Changing the interface of a nanobody against a PIH1 domain protein

The target was a PIH1 N-terminal domain-containing protein from Lipomyces.

Target sequence: MLNEGEYSLVPSSGFVVKTALEVPMTDPPASAGTKVFLNICYNKRVPEAPGGFEKIEEAIMRDDWAIPVIVSSAREDTDKAGSKCLVYDCCANTKILQYALRDSNVRLVLIESCLEVAEHHAGTVFSRGILSTTTAYS

Starting nanobody: QVQLQESGGGLVQAGGSLRLSCAASGSTFGIVRMGWYRQAPGKQRELVAVINRGVPGYADSVKGRFTISRDNAKNTVYLQMDSLRPEDTAVYYCNALRGLGSGEEYWGQGTQVTVSS

Backbone model:
Amino acid sequence: MLNEGEYSLVPSSGFVVKTALEVPMTDPPASAGTKVFLNICYNKRVPEAPGGFEKIEEAIMRDDWAIPVIVSSAREDTDKAGSKCLVYDCCANTKILQYALRDSNVRLVLIESCLEVAEHHAGTVFSRGILSTTTAYS
Amino acid sequence: QVQLQESGGGLVQAGGSLRLSCAASGSTFGIVRMGWYRQAPGKQRELVAVINRGVPGYADSVKGRFTISRDNAKNTVYLQMDSLRPEDTAVYYCNALRGLGSGEEYWGQGTQVTVSS
Repeated sequence: MLNEGEYSLVPSSGFVVKTALEVPMTDPPASAGTKVFLNICYNKRVPEAPGGFEKIEEAIMRDDWAIPVIVSSAREDTDKAGSKCLVYDCCANTKILQYALRDSNVRLVLIESCLEVAEHHAGTVFSRGILSTTTAYS
Repeated sequence: QVQLQESGGGLVQAGGSLRLSCAASGSTFGIVRMGWYRQAPGKQRELVAVINRGVPGYADSVKGRFTISRDNAKNTVYLQMDSLRPEDTAVYYCNALRGLGSGEEYWGQGTQVTVSS
């Protein structure tokens, strides 16, 4: 893709967050319930979280948690059932993987950081209640 | 583990305003979403407004009239309801999600809002 960004969002050993629009989206138009997929991948060029991951519980308690992530604009695609869906490609620092696999709080913060950026791009909210994850394996 | 307490409901004339509050207490660590749903007699419960840590979302029927806000320090969500109509009459429920996906969902007891013509 002819993107002027410095980063490649090439999927490798990552995972997919499946969710849906809680409220309709205007641009592109999409109704509530439209599936949303976040492809979360890793790249060493994305900055690490300030202060590392050992203190993530303290950061969550202070409501002062953010992981640097890069999130694309939406692209439209078709799910396995043939229905329209929205896809966001997300990238976080490679070192987060080992922490996210071992600490559910780090995984929560990673996923929430990606969702928040994607929601800002979309101008709407995504479901947290029907959210699921799967391994992004090719 | 999480208790939700609604307040602010009542009787109001059409065109009037009400402000609902919902305070979360207990194990509030990890609440990722709070919101308001409503249920009118004989109808299914429906989403009114939701707020994650980011952009709020509104049902089409209330957009422009209702405003949701959140005070994270108090774990409290507010619903400012303006330009109320008789069709807004319902029991309003506060909802919170702790965690993601199959996480823990909590509901308040509900507060009645009645809008008279």

All structures and effects on binding described here were computed, not measured.

The first candidate, L100T, was predicted to weaken binding greatly. In the binder's CDR3 loop, L100 had rested against target residues L108, I111, R128 and L131. Threonine gave no reliable pose, probably because it was too short and polar for this largely hydrophobic patch.

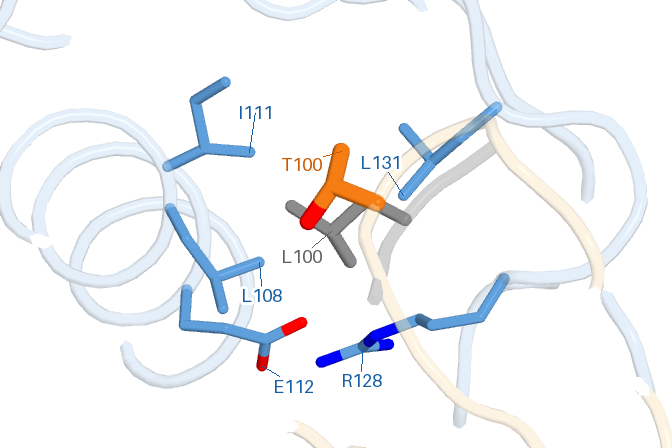
L100T, with the old side chain in gray, the new in orange, and target residues including L108, I111 and L131 in blue. Each close-up shows one of several predicted models, with close polar atoms joined by dashes; the description keeps to bonds found in a majority of the models.

R53T/Y58I, in CDR2, was expected to reduce affinity. Binder R53 had formed salt bridges with target D63 and E116 and leaned on W65, whereas binder Y58 only grazed target V23. The complex became uncertain, with the lost charge the likelier cause.

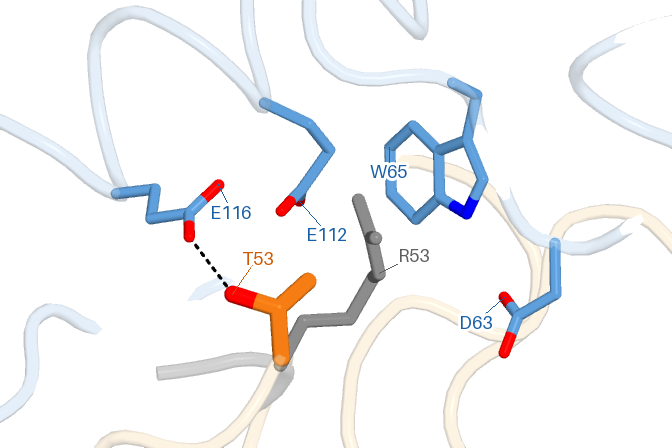
R53T beside target D63, W65 and E116.

With R53D/Y58W, predicted binding weakened sharply. No dependable pose emerged, but in the original arrangement aspartate would have faced the target's acidic D63 and E116, plausibly turning attraction into repulsion.

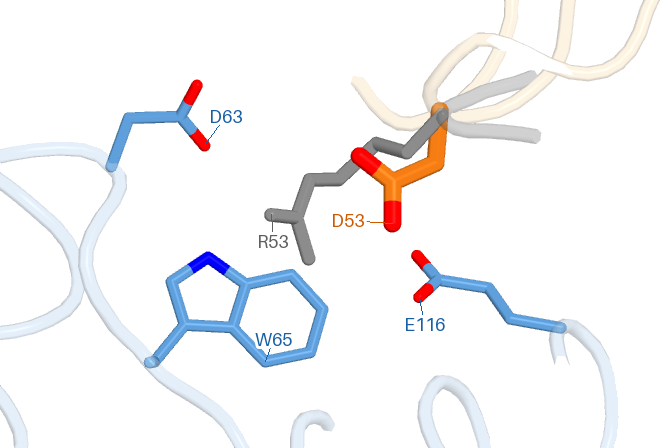
R53D overlaid on the earlier pose, with target D63, W65 and E116.

N52K/L100Q/G101L was expected to reduce affinity severely. Binder N52 had hydrogen-bonded to target E119, and the backbone of binder G101 to that of target R128. Larger residues may have disturbed these bonds while glutamine brought a polar group to the hydrophobic patch, but the model was too uncertain to tell.

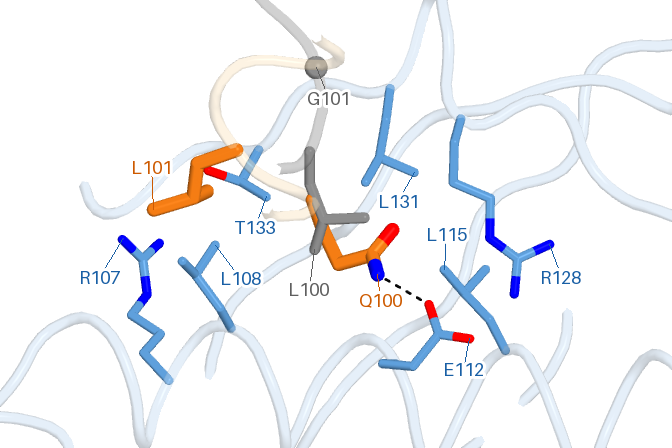
L100Q/G101L near target L108, E112, R128 and L131.

N52T/L100F was predicted to strengthen binding and replaced the starting design as the incumbent, the basis for further changes. The pose shifted. Binder F100 lay against target I60, W65, L108, V109 and E112, with a backbone hydrogen bond to E112. Binder T52 touched target V125, giving up the asparagine's contacts with target E119 and R128. Binder F29 also left target I60 and N105, and binder V32 left target R128. Burial of the aromatic ring may have outweighed these losses, although neither change was tested alone.

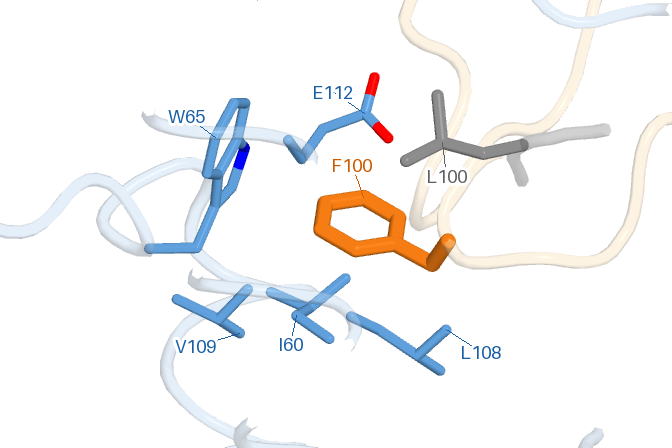
L100F among target I60, W65, L108, V109 and E112, with the old binder overlaid on the new pose.

For R33Y/V55L/G99L, the prediction was much weaker binding. Tyrosine could not preserve the salt bridge from R33, in the binder's CDR1, to target E22. Leucine may also have crowded the place of binder V55 against target E119, H120, G123 and T124. Without a credible pose, the causes remained unresolved.

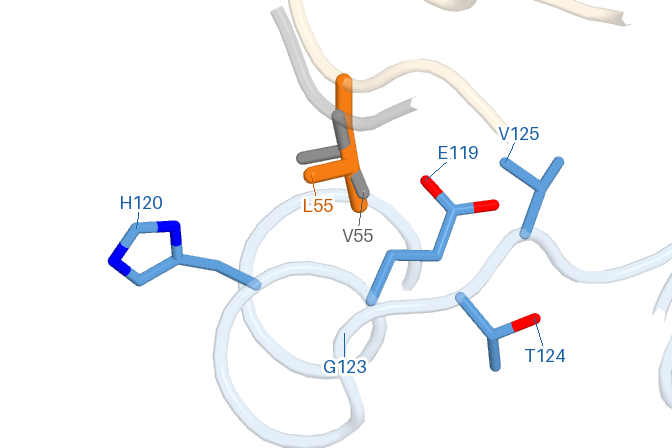
V55L beside target E119, H120, G123 and T124.

R53M/F100I was expected to reduce affinity greatly. Methionine removed the charge that paired with target D63 and E116, and isoleucine removed the ring lying against target I60 and W65. Either loss could explain why the binder no longer settled into a clear position.

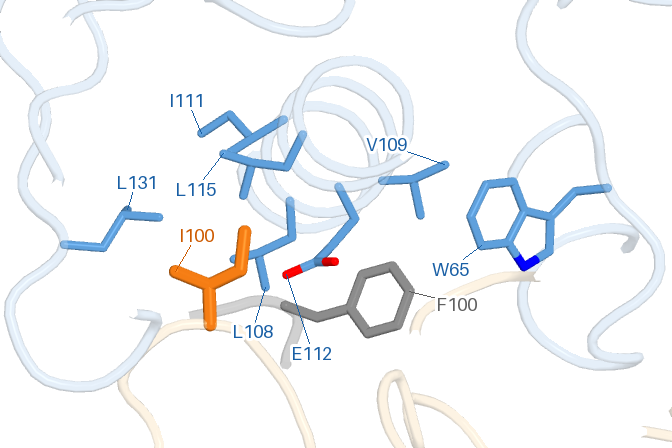
F100I near target W65, L108, V109 and E112.

The single change G99F was predicted to weaken binding. Glycine had scarcely reached target E112, while phenylalanine met target L108, I111, E112 and L131. However, binder R53 lost its salt bridge to target D63, suggesting that extra packing in CDR3 came at a cost elsewhere.

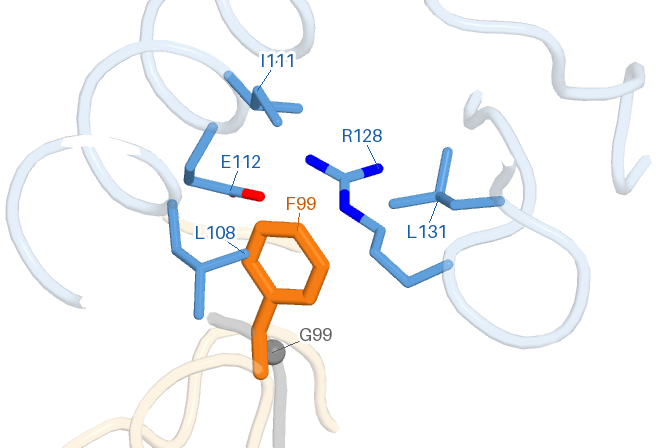
G99F with target L108, I111, E112 and L131.

T52R brought a large drop in expected affinity. The compact threonine had fitted against target V125, and arginine left the complex poorly defined. Together with the earlier candidate containing lysine here, this suggested little room for a long, basic side chain, despite acidic target residues nearby.

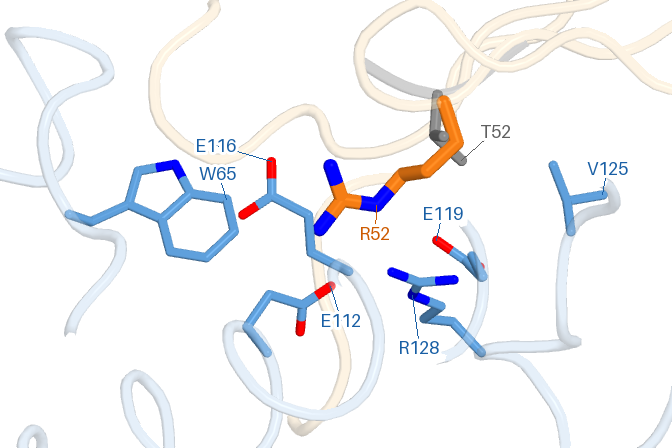
T52R overlaid on the earlier pose, with target E116, E119, V125 and R128.

R53K/L97E was predicted to weaken binding markedly, and no reliable pose was found. Lysine kept the positive charge but lacked arginine's reach and hydrogen-bonding geometry. Glutamate replaced a leucine that had rested on target R128, and any attraction between those opposite charges was apparently insufficient.

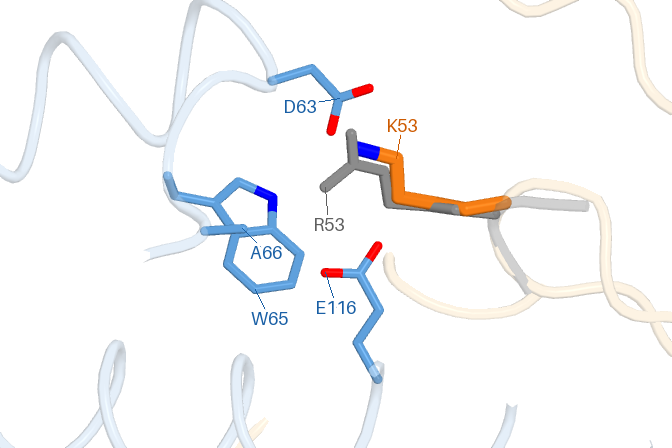
R53K overlaid on the earlier pose, with target D63, W65 and E116.

G54R was expected to enhance affinity, and this candidate became the incumbent. The CDR2 glycine had made no consistent contact, whereas arginine lay against target E116 and H120, although binder R53 gave up its packing on that glutamate. The gain probably came from covering unused surface, perhaps helped by a positive charge near an acidic helix.

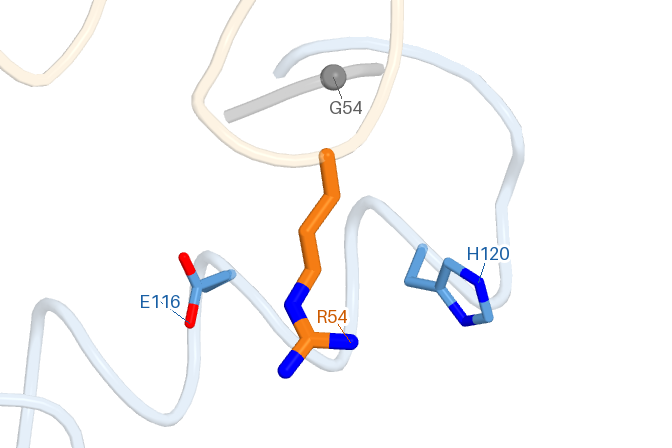
G54R beside target E116 and H120.

With R53W/G99A/G101A, binding was predicted to become far weaker. Tryptophan could not replace the salt bridge to target E116. The glycines had hardly touched the target, but alanines may have restricted the shape of CDR3. The pose was too uncertain to separate these effects.

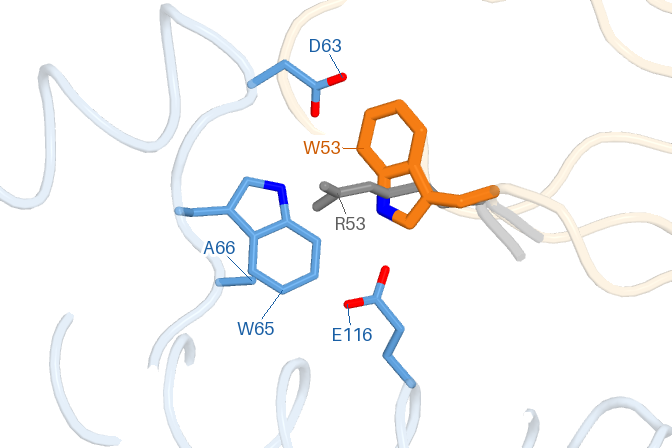
R53W overlaid on the earlier pose, with target D63, W65 and E116.

F29R/G30A/A59P was predicted to strengthen binding and was carried forward. In CDR1, R29 kept the contact with target M61, A30 gained a backbone hydrogen bond to target D63, and V32 settled against target W65 and E112. Binder P59 remained peripheral. Some contacts disappeared, including those of binder L47 with target V23 and binder R54 with target E116, along with the backbone hydrogen bond of binder F100. A better-seated CDR1 was a plausible explanation, though no single change could be credited.

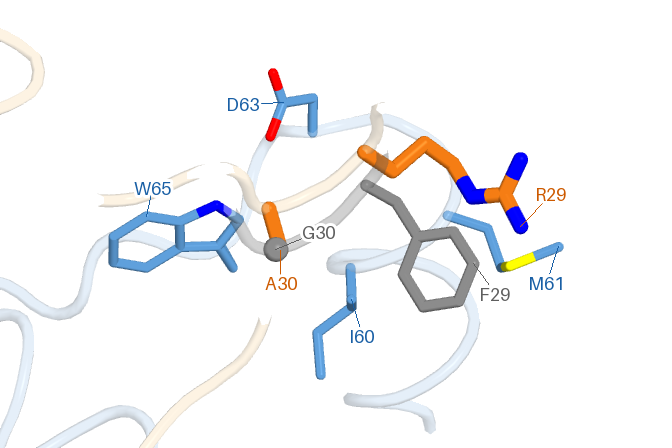
F29R/G30A near target I60, M61, D63 and W65.

A30Y/Y58M was expected to reduce affinity substantially. Binder Y30 kept the bond to target D63, packed against it and added a hydrogen bond to the backbone of target I60. Yet the pose shifted, separating binder T52 from target V125 and binder V55 from target G123 and T124. Gains in CDR1 seemingly could not repay the losses in CDR2.

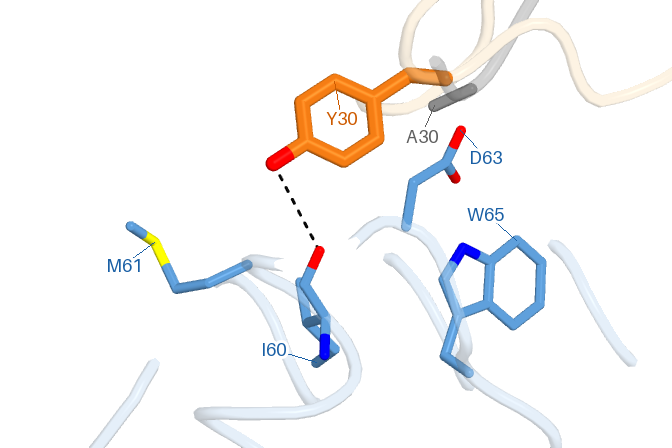
A30Y with target I60, M61, D63 and W65.

For R29K/Y58S/G101S, weaker binding was predicted. Lysine only brushed target M61, where arginine had packed, and the serines stayed marginal. Binder A30 lost its bond to target D63 and binder V32 its contact with target W65, pointing to a loosened CDR1.

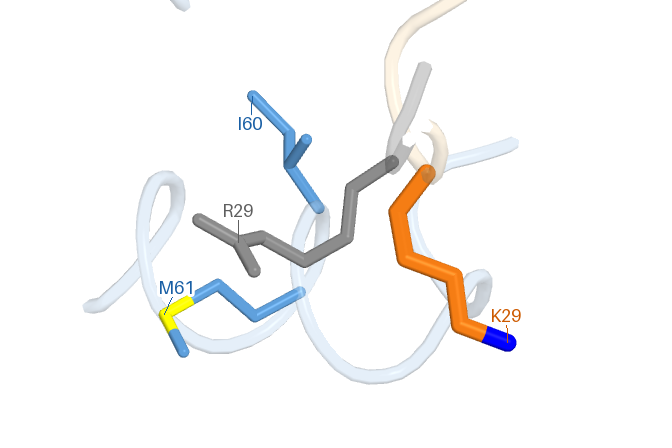
R29K beside target I60 and M61.

R33K/R54L/Y58F sharply reduced the expected affinity. The binder adopted a different pose, in which its residue 33 paired with target D63 instead of E22, and its residue 54 moved from target H120 to L108, E112, R128 and L131. These contacts were chemically reasonable but apparently a poor substitute for the incumbent's arrangement.

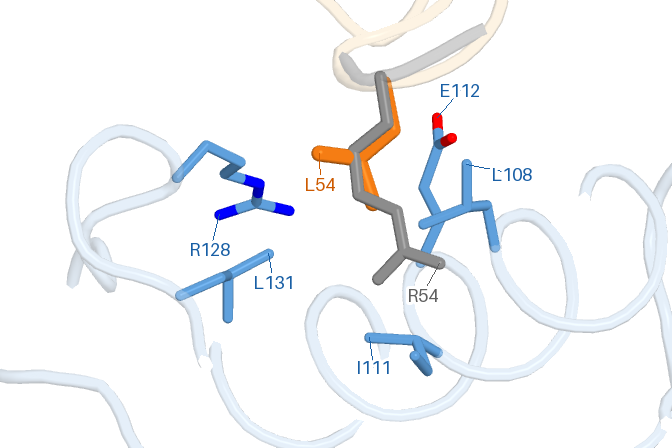
R54L near target L108, E112, R128 and L131, with the old binder overlaid on the new pose.

R29F/G99F was predicted to leave binding essentially unchanged, so the incumbent stayed. Binder F29 met target I60 and M61, and binder F99 again covered the patch around target I111. Binder R53 and R54 regained packing on target E116, but binder V55 lost target H120 and G123, and binder F100 lost target E112. Gains and losses appeared to cancel.

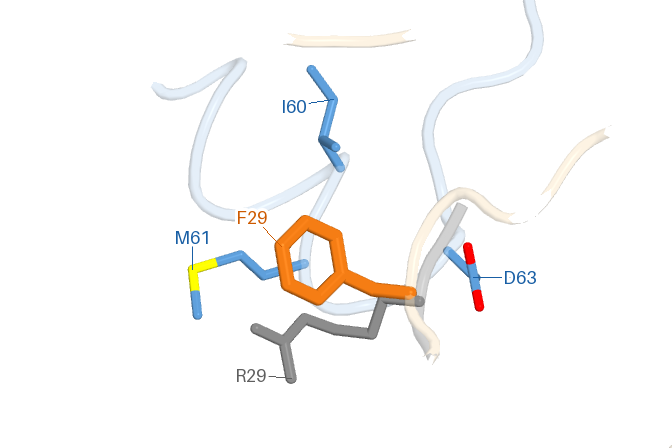
R29F beside target I60, M61 and D63.

V32H/R33D/R53V was expected to reduce affinity drastically, and the binder could not be placed with confidence. The changes removed the partners of target E22 and E116, set a like charge opposite E22, and put a larger, polar residue where valine had fitted against target W65 and E112. Any of these could have contributed.

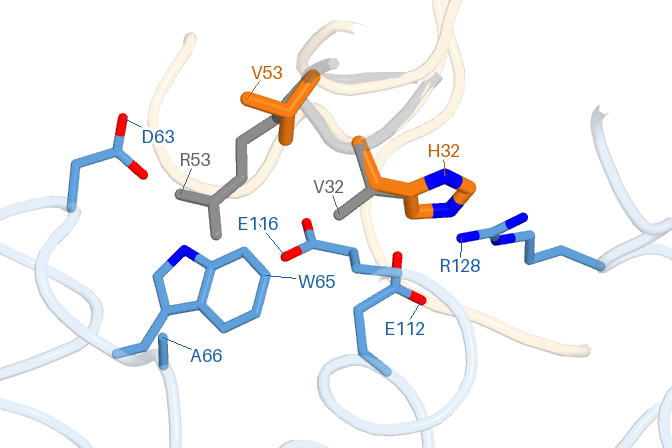
V32H/R53V overlaid on the earlier pose, with target W65, E112 and E116.

The best design overall carried F29R/G30A/N52T/G54R/A59P/L100F. Its interface was modelled with confidence, and it was predicted to bind far more strongly than the starting nanobody.

Final sequence: QVQLQESGGGLVQAGGSLRLSCAASGSTRAIVRMGWYRQAPGKQRELVAVITRRVPGYPDSVKGRFTISRDNAKNTVYLQMDSLRPEDTAVYYCNALRGFGSGEEYWGQGTQVTVSS

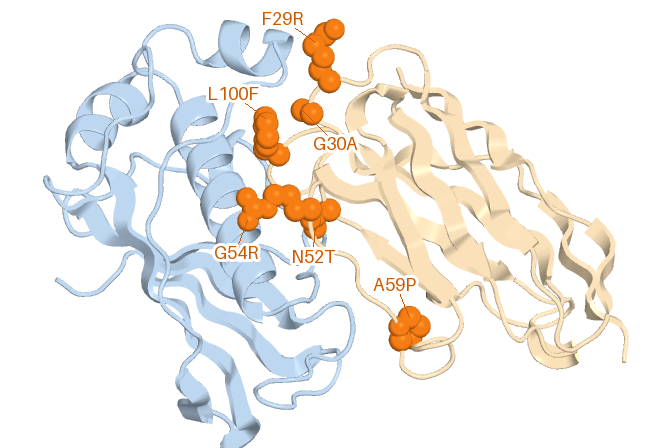
The final complex, with the target in pale blue, the binder in pale orange and side chains that differ from the start as orange spheres.

Against this target, the predictions favored an aromatic anchor combined with well-placed arginines. Binder F100 covered the hydrophobic surface of target I60, W65, L108 and V109, while binder L97 rested on target R128. Binder R33 and R53 paired with target E22 and E116, respectively, and every candidate that replaced either fared worse, though always alongside other changes. Binder R54, against target H120, was the only improvement demonstrated alone. Compact residues suited the rest of the fit: binder A30 and V32 near target D63 and W65, and binder V50, T52 and V55 along the target stretch from E119 to V125. At binder position 29, either arginine or phenylalanine could pack against target M61.

The predictions argued against removing those salt bridges, placing a small polar residue at binder position 100, or putting a long basic one at 52. Bulky residues at binder positions 30 and 99 added local contacts, but no candidate carrying them improved on its incumbent, so new packing was best judged together with the contacts it displaced.